Biochemist: The target is a MaoC family dehydratase N-terminal domain-containing protein from Burkholderiales.

Target sequence: MIDRKHIGYAPPATVWTLEKGRIAFFAKVIGLTDPIHTDEAAAKAAGYRGVVAPPTFIFGAESDAGVSMKMIQDFGIDLGKVLHGEQRFEFHAPACAGDTLRIETRVTDIYEKKGGLLEFVVREAKVTNQLGEHVADMRGVIVVRHG

Starting nanobody, numbered sequentially along the chain: EVQLQASGGGLVQAGGSLRLSCAASGRTFSKYGMAWFRQAPGKEREFVTAISGSGEIVSYTDSVKGRFTISRDNAKNTVYLEMNSLKPEDTAVYYCATNEKEYPVYRRKPSEYAYWGQGTQVTVSS

Predicted starting complex, target first:
């Protein structure tokens, strides 16, 4: 069982600069059709500083995967039992190629259901940019299934 | 062809709540995002909120944050707007719209939307 003392767990913030080519590649791989995600001229014509990052890019492997694995290890969670639950994102400002994002993540709740067969770890993240703007909030639930 | 039907407007006292619905037909609803706009008397139509096709990604104009919640039920091809703590300045005709993009949360101008529902009147009395 996951120890509730881990509520408040907060790894070091992730800081990274968004790169145009990586945004465009990600957008193509997931099949996005809006040209603001792949074409710099289209993004600028729409009023953005550059190619616009899809929301899921911000919380992708480079920004989140190492943090999630450290959390799983530190909490003593069997990775083979991990499932992803609900994810929700609220956006306040765009994230564009060339922006430097700071992503602060915290575990805000740990609870169980079905007599401990399902355990839930709630994570919340706040994203800010190089201008001090609040870019986004994320809430995600990691589910651990024991049966 | 996409058809949108907004409903749920009405008269409510300040501090009250309303739930608007936007039912869609004619396209694969879950692939495209939806937005709500509003137009107060004598003003231009303005962005209120948007939701992605999956429902996982939302955005709000500043004046409604914390009071309005957008959601969707893709099994019913419907987007909802829960409006709480209503103020007289929320009085407007509310419109739902789509631009057939995956992430309309970044598309806030009425000119960027091709398909519009008929409006539903929301009136908030003091």
């Amino acid at each position: 069982m996951i120890d509730r003392k881990h509520i408040g767990y907060a790894p070091p913030a992730t800081v990274w600069t968004l790169e145009k080519g990586r945004i465009a590649f990600f957008a193509k791989v997931i099949g996005l059709t809006d040209p603001i995600h792949t074409d710099e001229a289209a993004a600028k014509a729409a009023g953005y500083r550059g190619v616009v990052a899809p929301p899921t890019f911000i919380f992708g492997a480079e920004s989140d995967a190492g943090v999630s694995m450290k959390m799983i290890q530190d909490f003593g969670i069997d990775l083979g039992k991990v499932l992803h639950g609900e994810q929700r994102f609220e956006f306040h400002a765009p994230a564009c190629a060339g922006d430097t994002l700071r992503i602060e993540t915290r575990v805000t709740d740990i609870y169980e259901k079905k007599g401990g067969l399902l355990e839930f770890v709630v994570r919340e993240a706040k994203v800010t940019n190089q201008l001090g703007e609040h870019v986004a909030d994320m809430r995600g639930v990691i589910v651990v299934r024991h049966g | 062809e996409v058809q949108l039907q907004a409903s749920g407007g009405g008269l409510v006292q300040a501090g009250g709540s309303l739930r608007l619905s936007c039912a869609a037909s004619g396209r694969t609803f879950s692939k495209y995002g939806m937005a709500w706009f509003r137009q107060a008397p004598g003003k231009e139509r303005e962005f209120v909120t948007a939701i992605s096709g999956s429902g996982e990604i939302v955005s709000y104009t500043d004046s409604v944050k914390g009071r309005f919640t957008i959601s969707r039920d893709n099994a019913k091809n419907t987007v909802y707007l829960e409006m709480n703590s209503l103020k007289p300045e929320d009085t407007a005709v509310y419109y739902c719209a789509t631009n057939e993009k995956e992430y309309p949360v970044y598309r806030r101008k009425p000119s960027e939307y091709a398909y519009w529902g008929q409006g539903t009147q929301v009136t908030v009395s003091s």

Structural biologist: All structures here are predicted, and every effect on binding is judged from those models rather than measured.

Biochemist: What does Tyr103Phe + Tyr106Met do in the binder's CDR3?

Structural biologist: Computed binding goes down sharply. Phe103 keeps the tyrosine's contacts with the target's Leu32, Pro54 and Pro55. Met106 still reaches the target's Val52 and Pro55 but loses Phe91 and Pro94. A flexible chain may cover this nonpolar surface less well than a ring, though either change could be responsible.

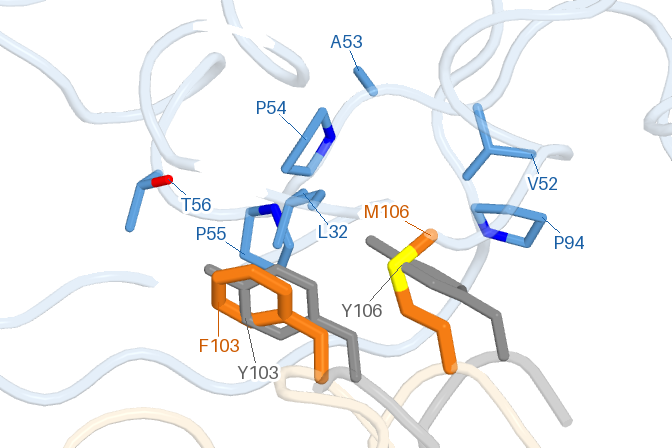
Tyr103Phe + Tyr106Met near the target's Leu32, Val52 and Pro55, with old side chains gray, new ones orange and target residues blue. In every panel, a dashed line is a polar contact in that particular model; some don't hold up in repeat predictions, and the text doesn't count them.

Biochemist: And Glu102Ser + Tyr103Val, in the same loop?

Structural biologist: It scores below the starting design, which remains the baseline. Ser102 only grazes the target's Leu32, where the glutamate rests against it, and Val103 gives up the target's Pro54. Both replacements are shorter, so lost reach is a plausible cause.

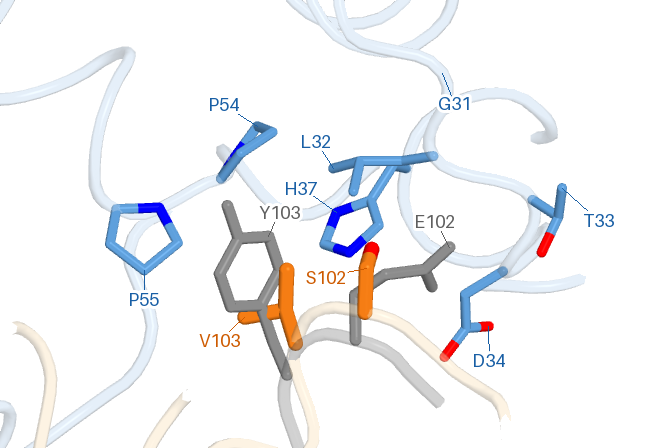
Glu102Ser + Tyr103Val beside the target's Leu32, Pro54 and Pro55.

Biochemist: How does Glu102Asp + Tyr103Glu + Arg107Pro fare?

Structural biologist: That is a predicted loss. Asp102 has no lasting contact, and Glu103 trades the ring's packing for a brush with the target's Leu32. Proline cannot replace Arg107's salt bridge to the target's Asp34 or its contact with Ile36. Several CDR3 anchors disappear together.

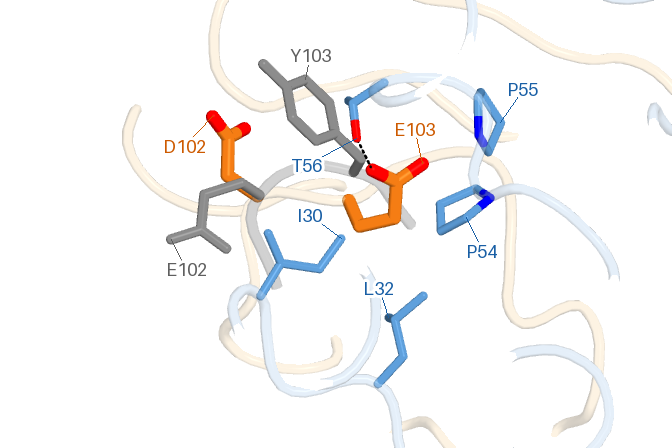
Glu102Asp + Tyr103Glu near the target's Leu32 and Pro55, with the old binder overlaid on the new pose.

Biochemist: What about Ile57Val + Val58Ile in CDR2, with Lys101Ala in CDR3?

Structural biologist: Computed binding goes up, and this becomes the baseline. Val57 keeps the target's Pro55 and Phe89 but drops Phe91, while Ile58 preserves the backbone hydrogen bonds to Phe89 and Phe91. Ala101 largely withdraws from the target's Asp34, and the binder's Glu102 now meets Thr33 and hydrogen-bonds to Asp34's backbone. Removing the lysine may let that loop settle, but no change is isolated.

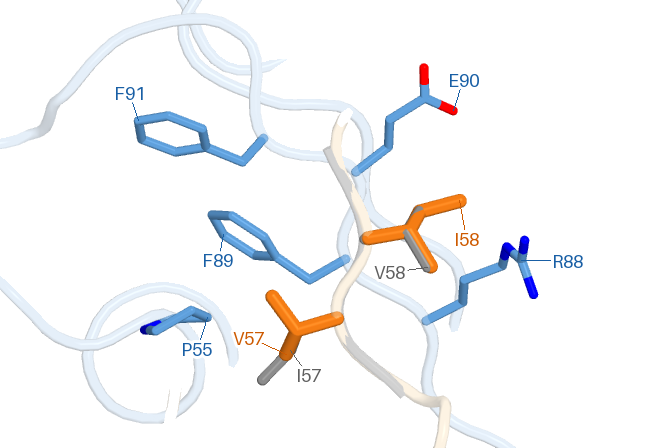
Ile57Val + Val58Ile against the target's Pro55, Phe89, Glu90 and Phe91.

Biochemist: From there, what happens with Glu56Asn + Ile58Pro + Tyr103Arg?

Structural biologist: By the model, it is far less likely to bind, and no reliable pose emerges. In the baseline, binder residues 56 and 58 pair their backbones with the target's strand at Phe89 and Phe91. Proline lacks the amide hydrogen for such pairing, and Arg103 would bring charge to the target's nonpolar Leu32 and Pro55. Either could hurt.

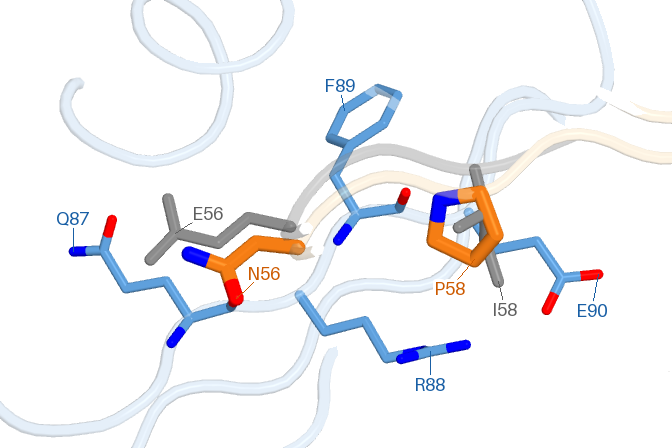
Glu56Asn + Ile58Pro by the target's Gln87 to Glu90, with the variant superimposed on the earlier design's pose.

Biochemist: What comes of Val57Gly + Glu102His?

Structural biologist: A large predicted loss. Without a side chain, Gly57 leaves the target's Pro55 and hardly meets Phe89. His102 still lies against the target's Leu32 but loses the glutamate's hydrogen bonds to Thr33 and Asp34. Both loops appear to loosen.

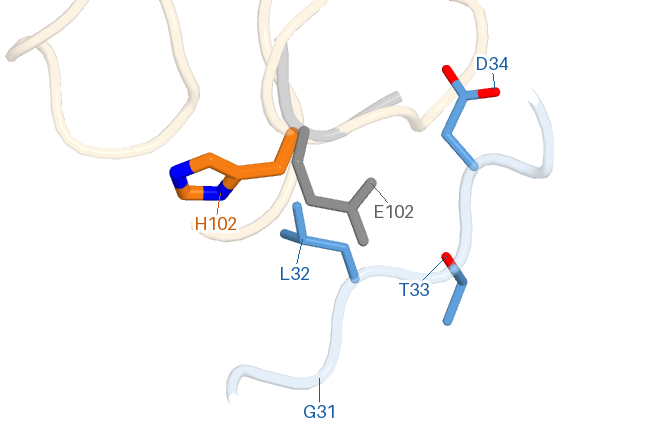
Glu102His beside the target's Leu32, Thr33 and Asp34.

Biochemist: And Val57Tyr + Val105Trp + Tyr106Asn?

Structural biologist: It scores far below the baseline, with no trustworthy placement. Large rings replace two valines that sit against the target's Phe89 and Phe91, which may crowd the site. Asn106 also removes a ring that touches the target's Ile36, His37, Val52, Pro55 and Phe91.

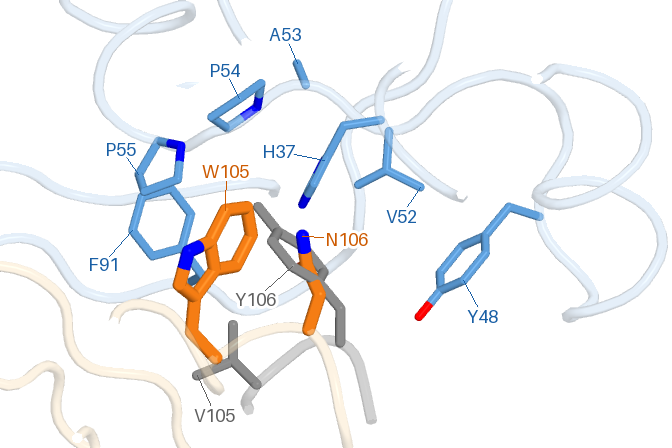
Val105Trp + Tyr106Asn near the target's His37, Val52, Pro55 and Phe91.

Biochemist: How about Ile58Leu + Tyr106Trp + Arg108Gly?

Structural biologist: Computed binding falls steeply, and the model cannot settle on a pose. Tryptophan may be too bulky for Tyr106's space, and leucine favors a strand less than isoleucine does. Arg108 only skims the target's Phe91, but glycine could loosen CDR3. These remain guesses.

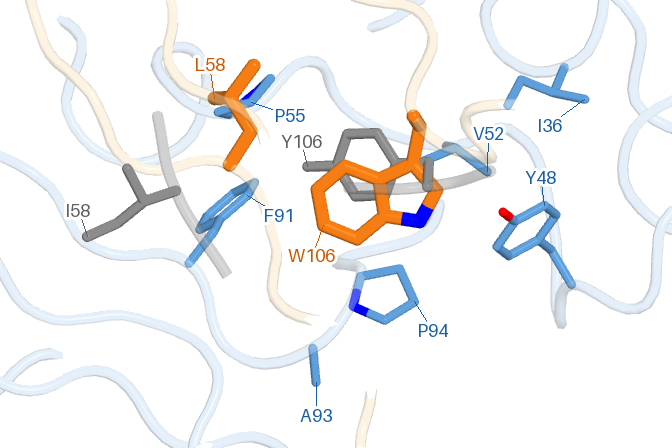
Ile58Leu + Tyr106Trp with the target's Tyr48, Val52, Pro55 and Phe91.

Biochemist: What does Glu56Asn + Val57Leu + Tyr106Phe give?

Structural biologist: Another large predicted loss without a dependable pose. Asn56 and Leu57 alter the stretch that meets the target's Phe89, while Phe106 removes the hydroxyl that can bond to the backbone of the target's Ala53. With no new contacts to inspect, the cause is open.

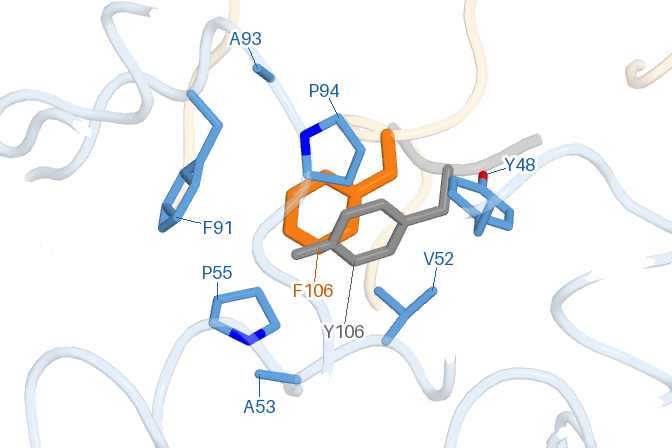
Tyr106Phe among the target's Val52, Ala53, Pro55 and Phe91.

Biochemist: And Ser59Asn + Arg108Ala, one in each loop?

Structural biologist: The pair is much less likely to bind, by the model. Ser59 sits against the target's Phe91, whereas Asn59 scarcely touches it, and Ala108 loses the arginine's faint contact there. The binder's Glu102 also lets go of the target's Thr33, suggesting a shift beyond the changed positions.

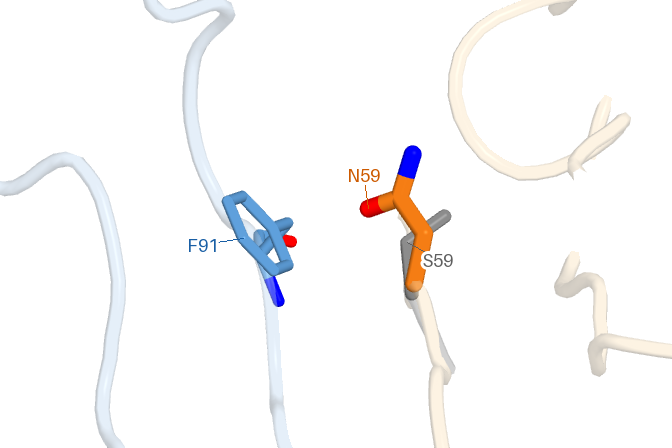
Ser59Asn next to the target's Phe91.

Biochemist: What about Gly55Ile + Val57Leu in CDR2?

Structural biologist: Computed binding goes down. Ile55 adds packing against the target's Pro55 and Thr56, and Leu57 keeps the valine's partners. The binder's Glu56 swaps the target's Gln87 for a salt bridge with Arg88, while Ile58 loses Glu90. The new contacts don't explain the decline, though replacing glycine might strain the loop.

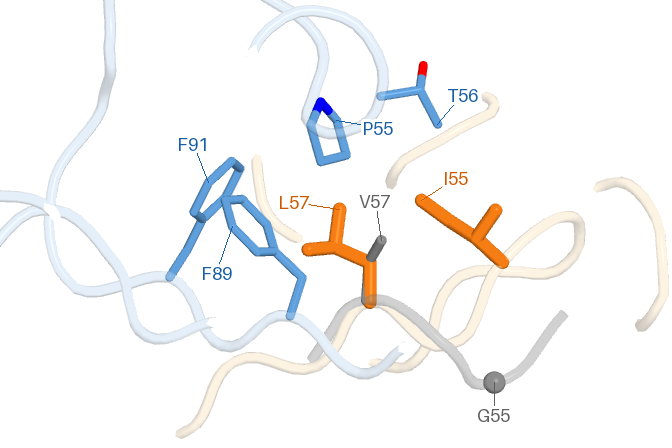
Gly55Ile + Val57Leu facing the target's Pro55, Thr56 and Phe89.

Biochemist: How does Glu56Ser + Ile58Val turn out?

Structural biologist: It scores above the baseline and takes its place. Ser56 gives up packing on the target's Gln87 but keeps the backbone bond to Phe89. Val58, the original residue, holds the same contacts as isoleucine. The binder's Ser59 gains a hydrogen bond to the backbone of the target's Phe91, and Tyr106 now packs against Tyr48. Perhaps this smaller pair lets the strands align more comfortably.

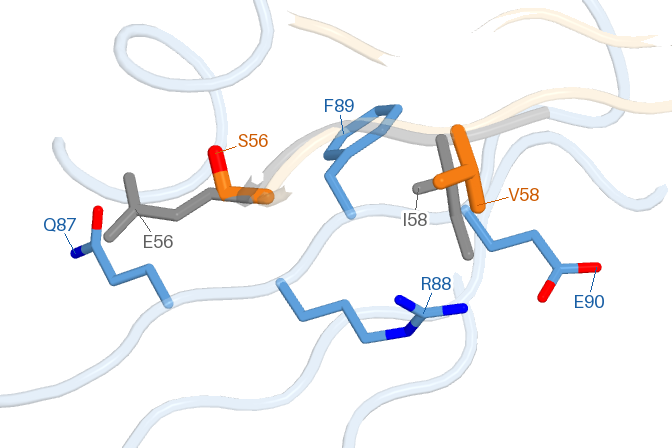
Glu56Ser + Ile58Val along the target's Gln87, Arg88, Phe89 and Glu90.

Biochemist: And Gly55Tyr + Lys109Ile?

Structural biologist: Computed binding drops a long way. Neither glycine nor tyrosine at 55 holds a target contact, and Ile109 in CDR3 loses only a glancing one with the target's Ala45. The contacts don't account for this, so loop shape may be involved.

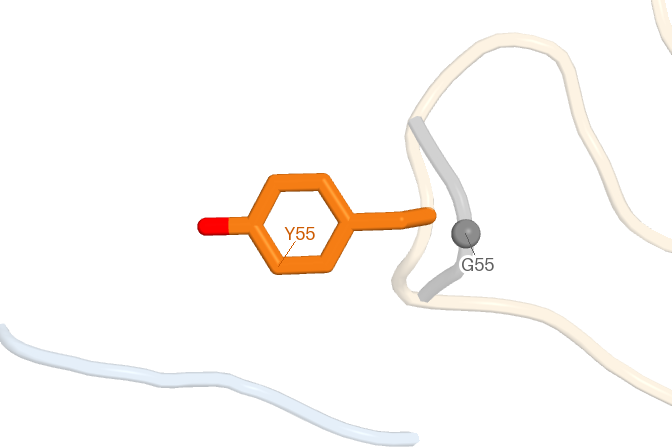
Gly55Tyr, with no target residue near enough to draw.

Biochemist: What happens with Val57Ile + Glu100Leu + Tyr106Thr?

Structural biologist: It scores well below the baseline. Ile57 regains the target's Phe91, while Leu100 loses a marginal touch on Thr33, and the binder's Glu102 slips off Thr33 too. Thr106 keeps the target's Val52 and the backbone bond to Tyr48, but loses Ile36, His37 and Phe91. Threonine is probably too small to replace the ring.

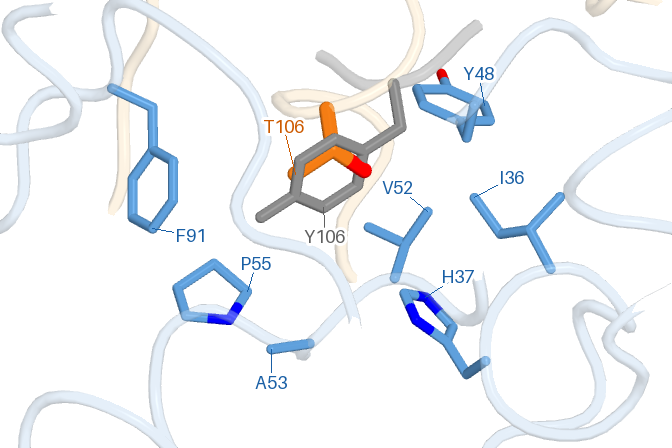
Tyr106Thr amid the target's Ile36, His37, Tyr48, Val52 and Phe91.

Biochemist: What does Asn99Gly + Tyr106Phe do in CDR3?

Structural biologist: It brings a predicted gain and becomes the baseline. Phe106 loses the hydrogen bond to the target's Ala53 and the packing on Ile36 and Tyr48, but keeps His37, Val52 and Phe91 and picks up Pro55. The ring therefore seems to matter more than the hydroxyl, and the earlier loss with Phe106 may reflect its companions. Position 99 makes no steady contact either way, though glycine could help the loop bend.

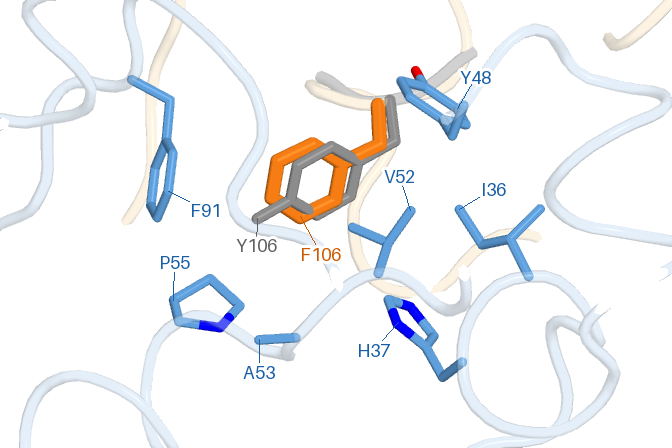
Tyr106Phe surrounded by the target's His37, Val52, Ala53, Pro55 and Phe91.

Biochemist: And Ser56Gly + Tyr103Phe + Phe106Tyr?

Structural biologist: The model makes this far less likely to bind. Gly56 keeps its backbone bond to the target's Phe89, Phe103 keeps Leu32 and Pro55, and Tyr106 recovers Ile36 and the Ala53 bond. Nothing in those contacts explains the drop, although glycine might make the paired strand too flexible.

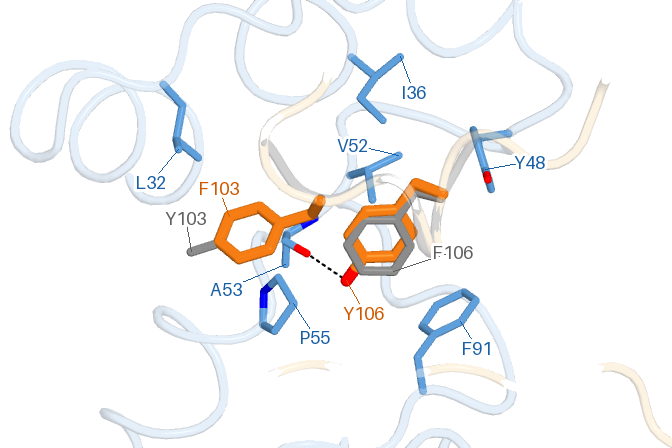
Tyr103Phe + Phe106Tyr near the target's Leu32, Ile36, Ala53 and Pro55.

Biochemist: How about Tyr103Val + Glu112Asp?

Structural biologist: Computed binding goes down. Val103 loses the target's Pro55 and only brushes Leu32, and the binder's Phe106 also leaves Pro55, toward Ile36 and Tyr48. Asp112 loses a faint contact with the target's Ala46. Again, valine looks too short for position 103.

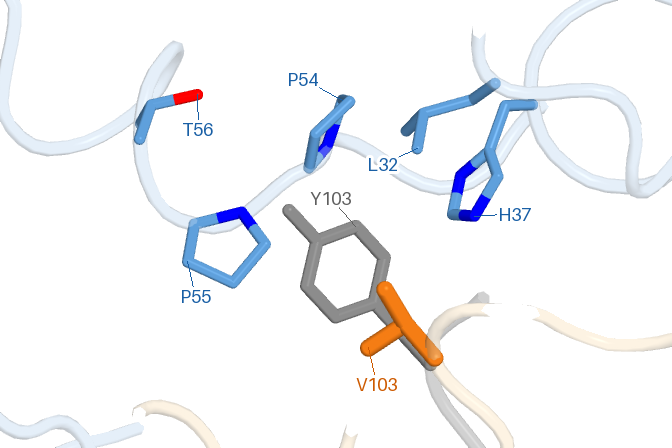
Tyr103Val by the target's Leu32, Pro54 and Pro55.

Biochemist: And Ser56Asp + Tyr103Phe?

Structural biologist: A predicted loss, so the baseline stands. Asp56 keeps the backbone bond to the target's Phe89, and Phe103 keeps Leu32 and Pro55, leaving the result unexplained by contacts. Every variant with Phe103 scores lower, which hints that the hydroxyl helps, but it never changes alone.

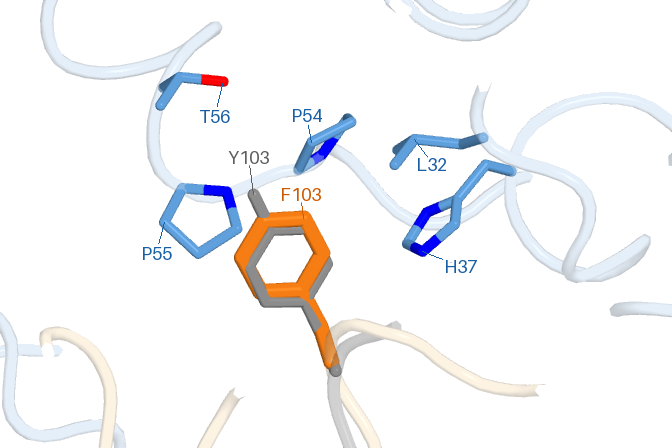
Tyr103Phe against the target's Leu32 and Pro55.

Biochemist: Which design is best overall?

Structural biologist: The one carrying Glu56Ser + Ile57Val + Asn99Gly + Lys101Ala + Tyr106Phe. It scores far above the start, with a confidently predicted interface.

Final sequence: EVQLQASGGGLVQAGGSLRLSCAASGRTFSKYGMAWFRQAPGKEREFVTAISGSGSVVSYTDSVKGRFTISRDNAKNTVYLEMNSLKPEDTAVYYCATGEAEYPVFRRKPSEYAYWGQGTQVTVSS

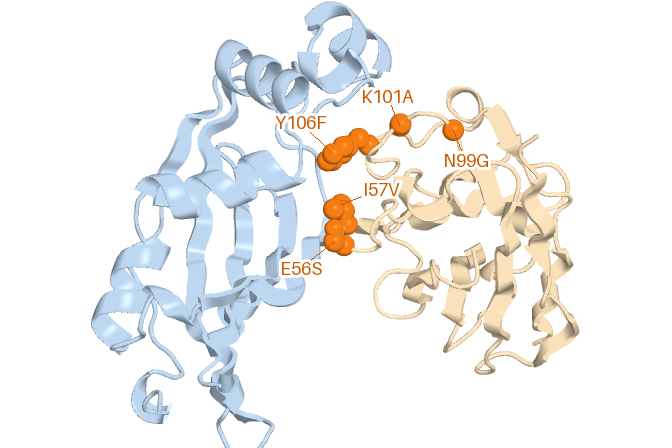
The whole final complex, with the target pale blue, the binder pale orange and side chains that differ from the start as orange spheres.

Biochemist: So what does this target want from a binder?

Structural biologist: The predictions favor a CDR2 that pairs backbone to backbone with the target's Phe89 and Phe91, using compact residues: Ser56, Val57, Val58 and Ser59, with glycine kept at 55. Nearby, the framework's Lys65 hydrogen-bonds to the target's His92.

In CDR3, they favor a single aromatic ring at 106, phenylalanine in the best design, against the target's His37, Val52, Pro55 and Phe91, and tyrosine at 103 over Leu32 and Pro55. Glu102 supplies hydrogen bonds to the target's Thr33 and Asp34, and Arg107 a salt bridge to Asp34. Small residues at 99 and 101 accompany predicted gains.

The models argue against proline in the paired strand, bulk at 55, glycine or a large ring at 57, tryptophan at 106, and small, flexible or charged replacements for either CDR3 ring. Since every round combines changes, these preferences are inferred from patterns rather than established residue by residue.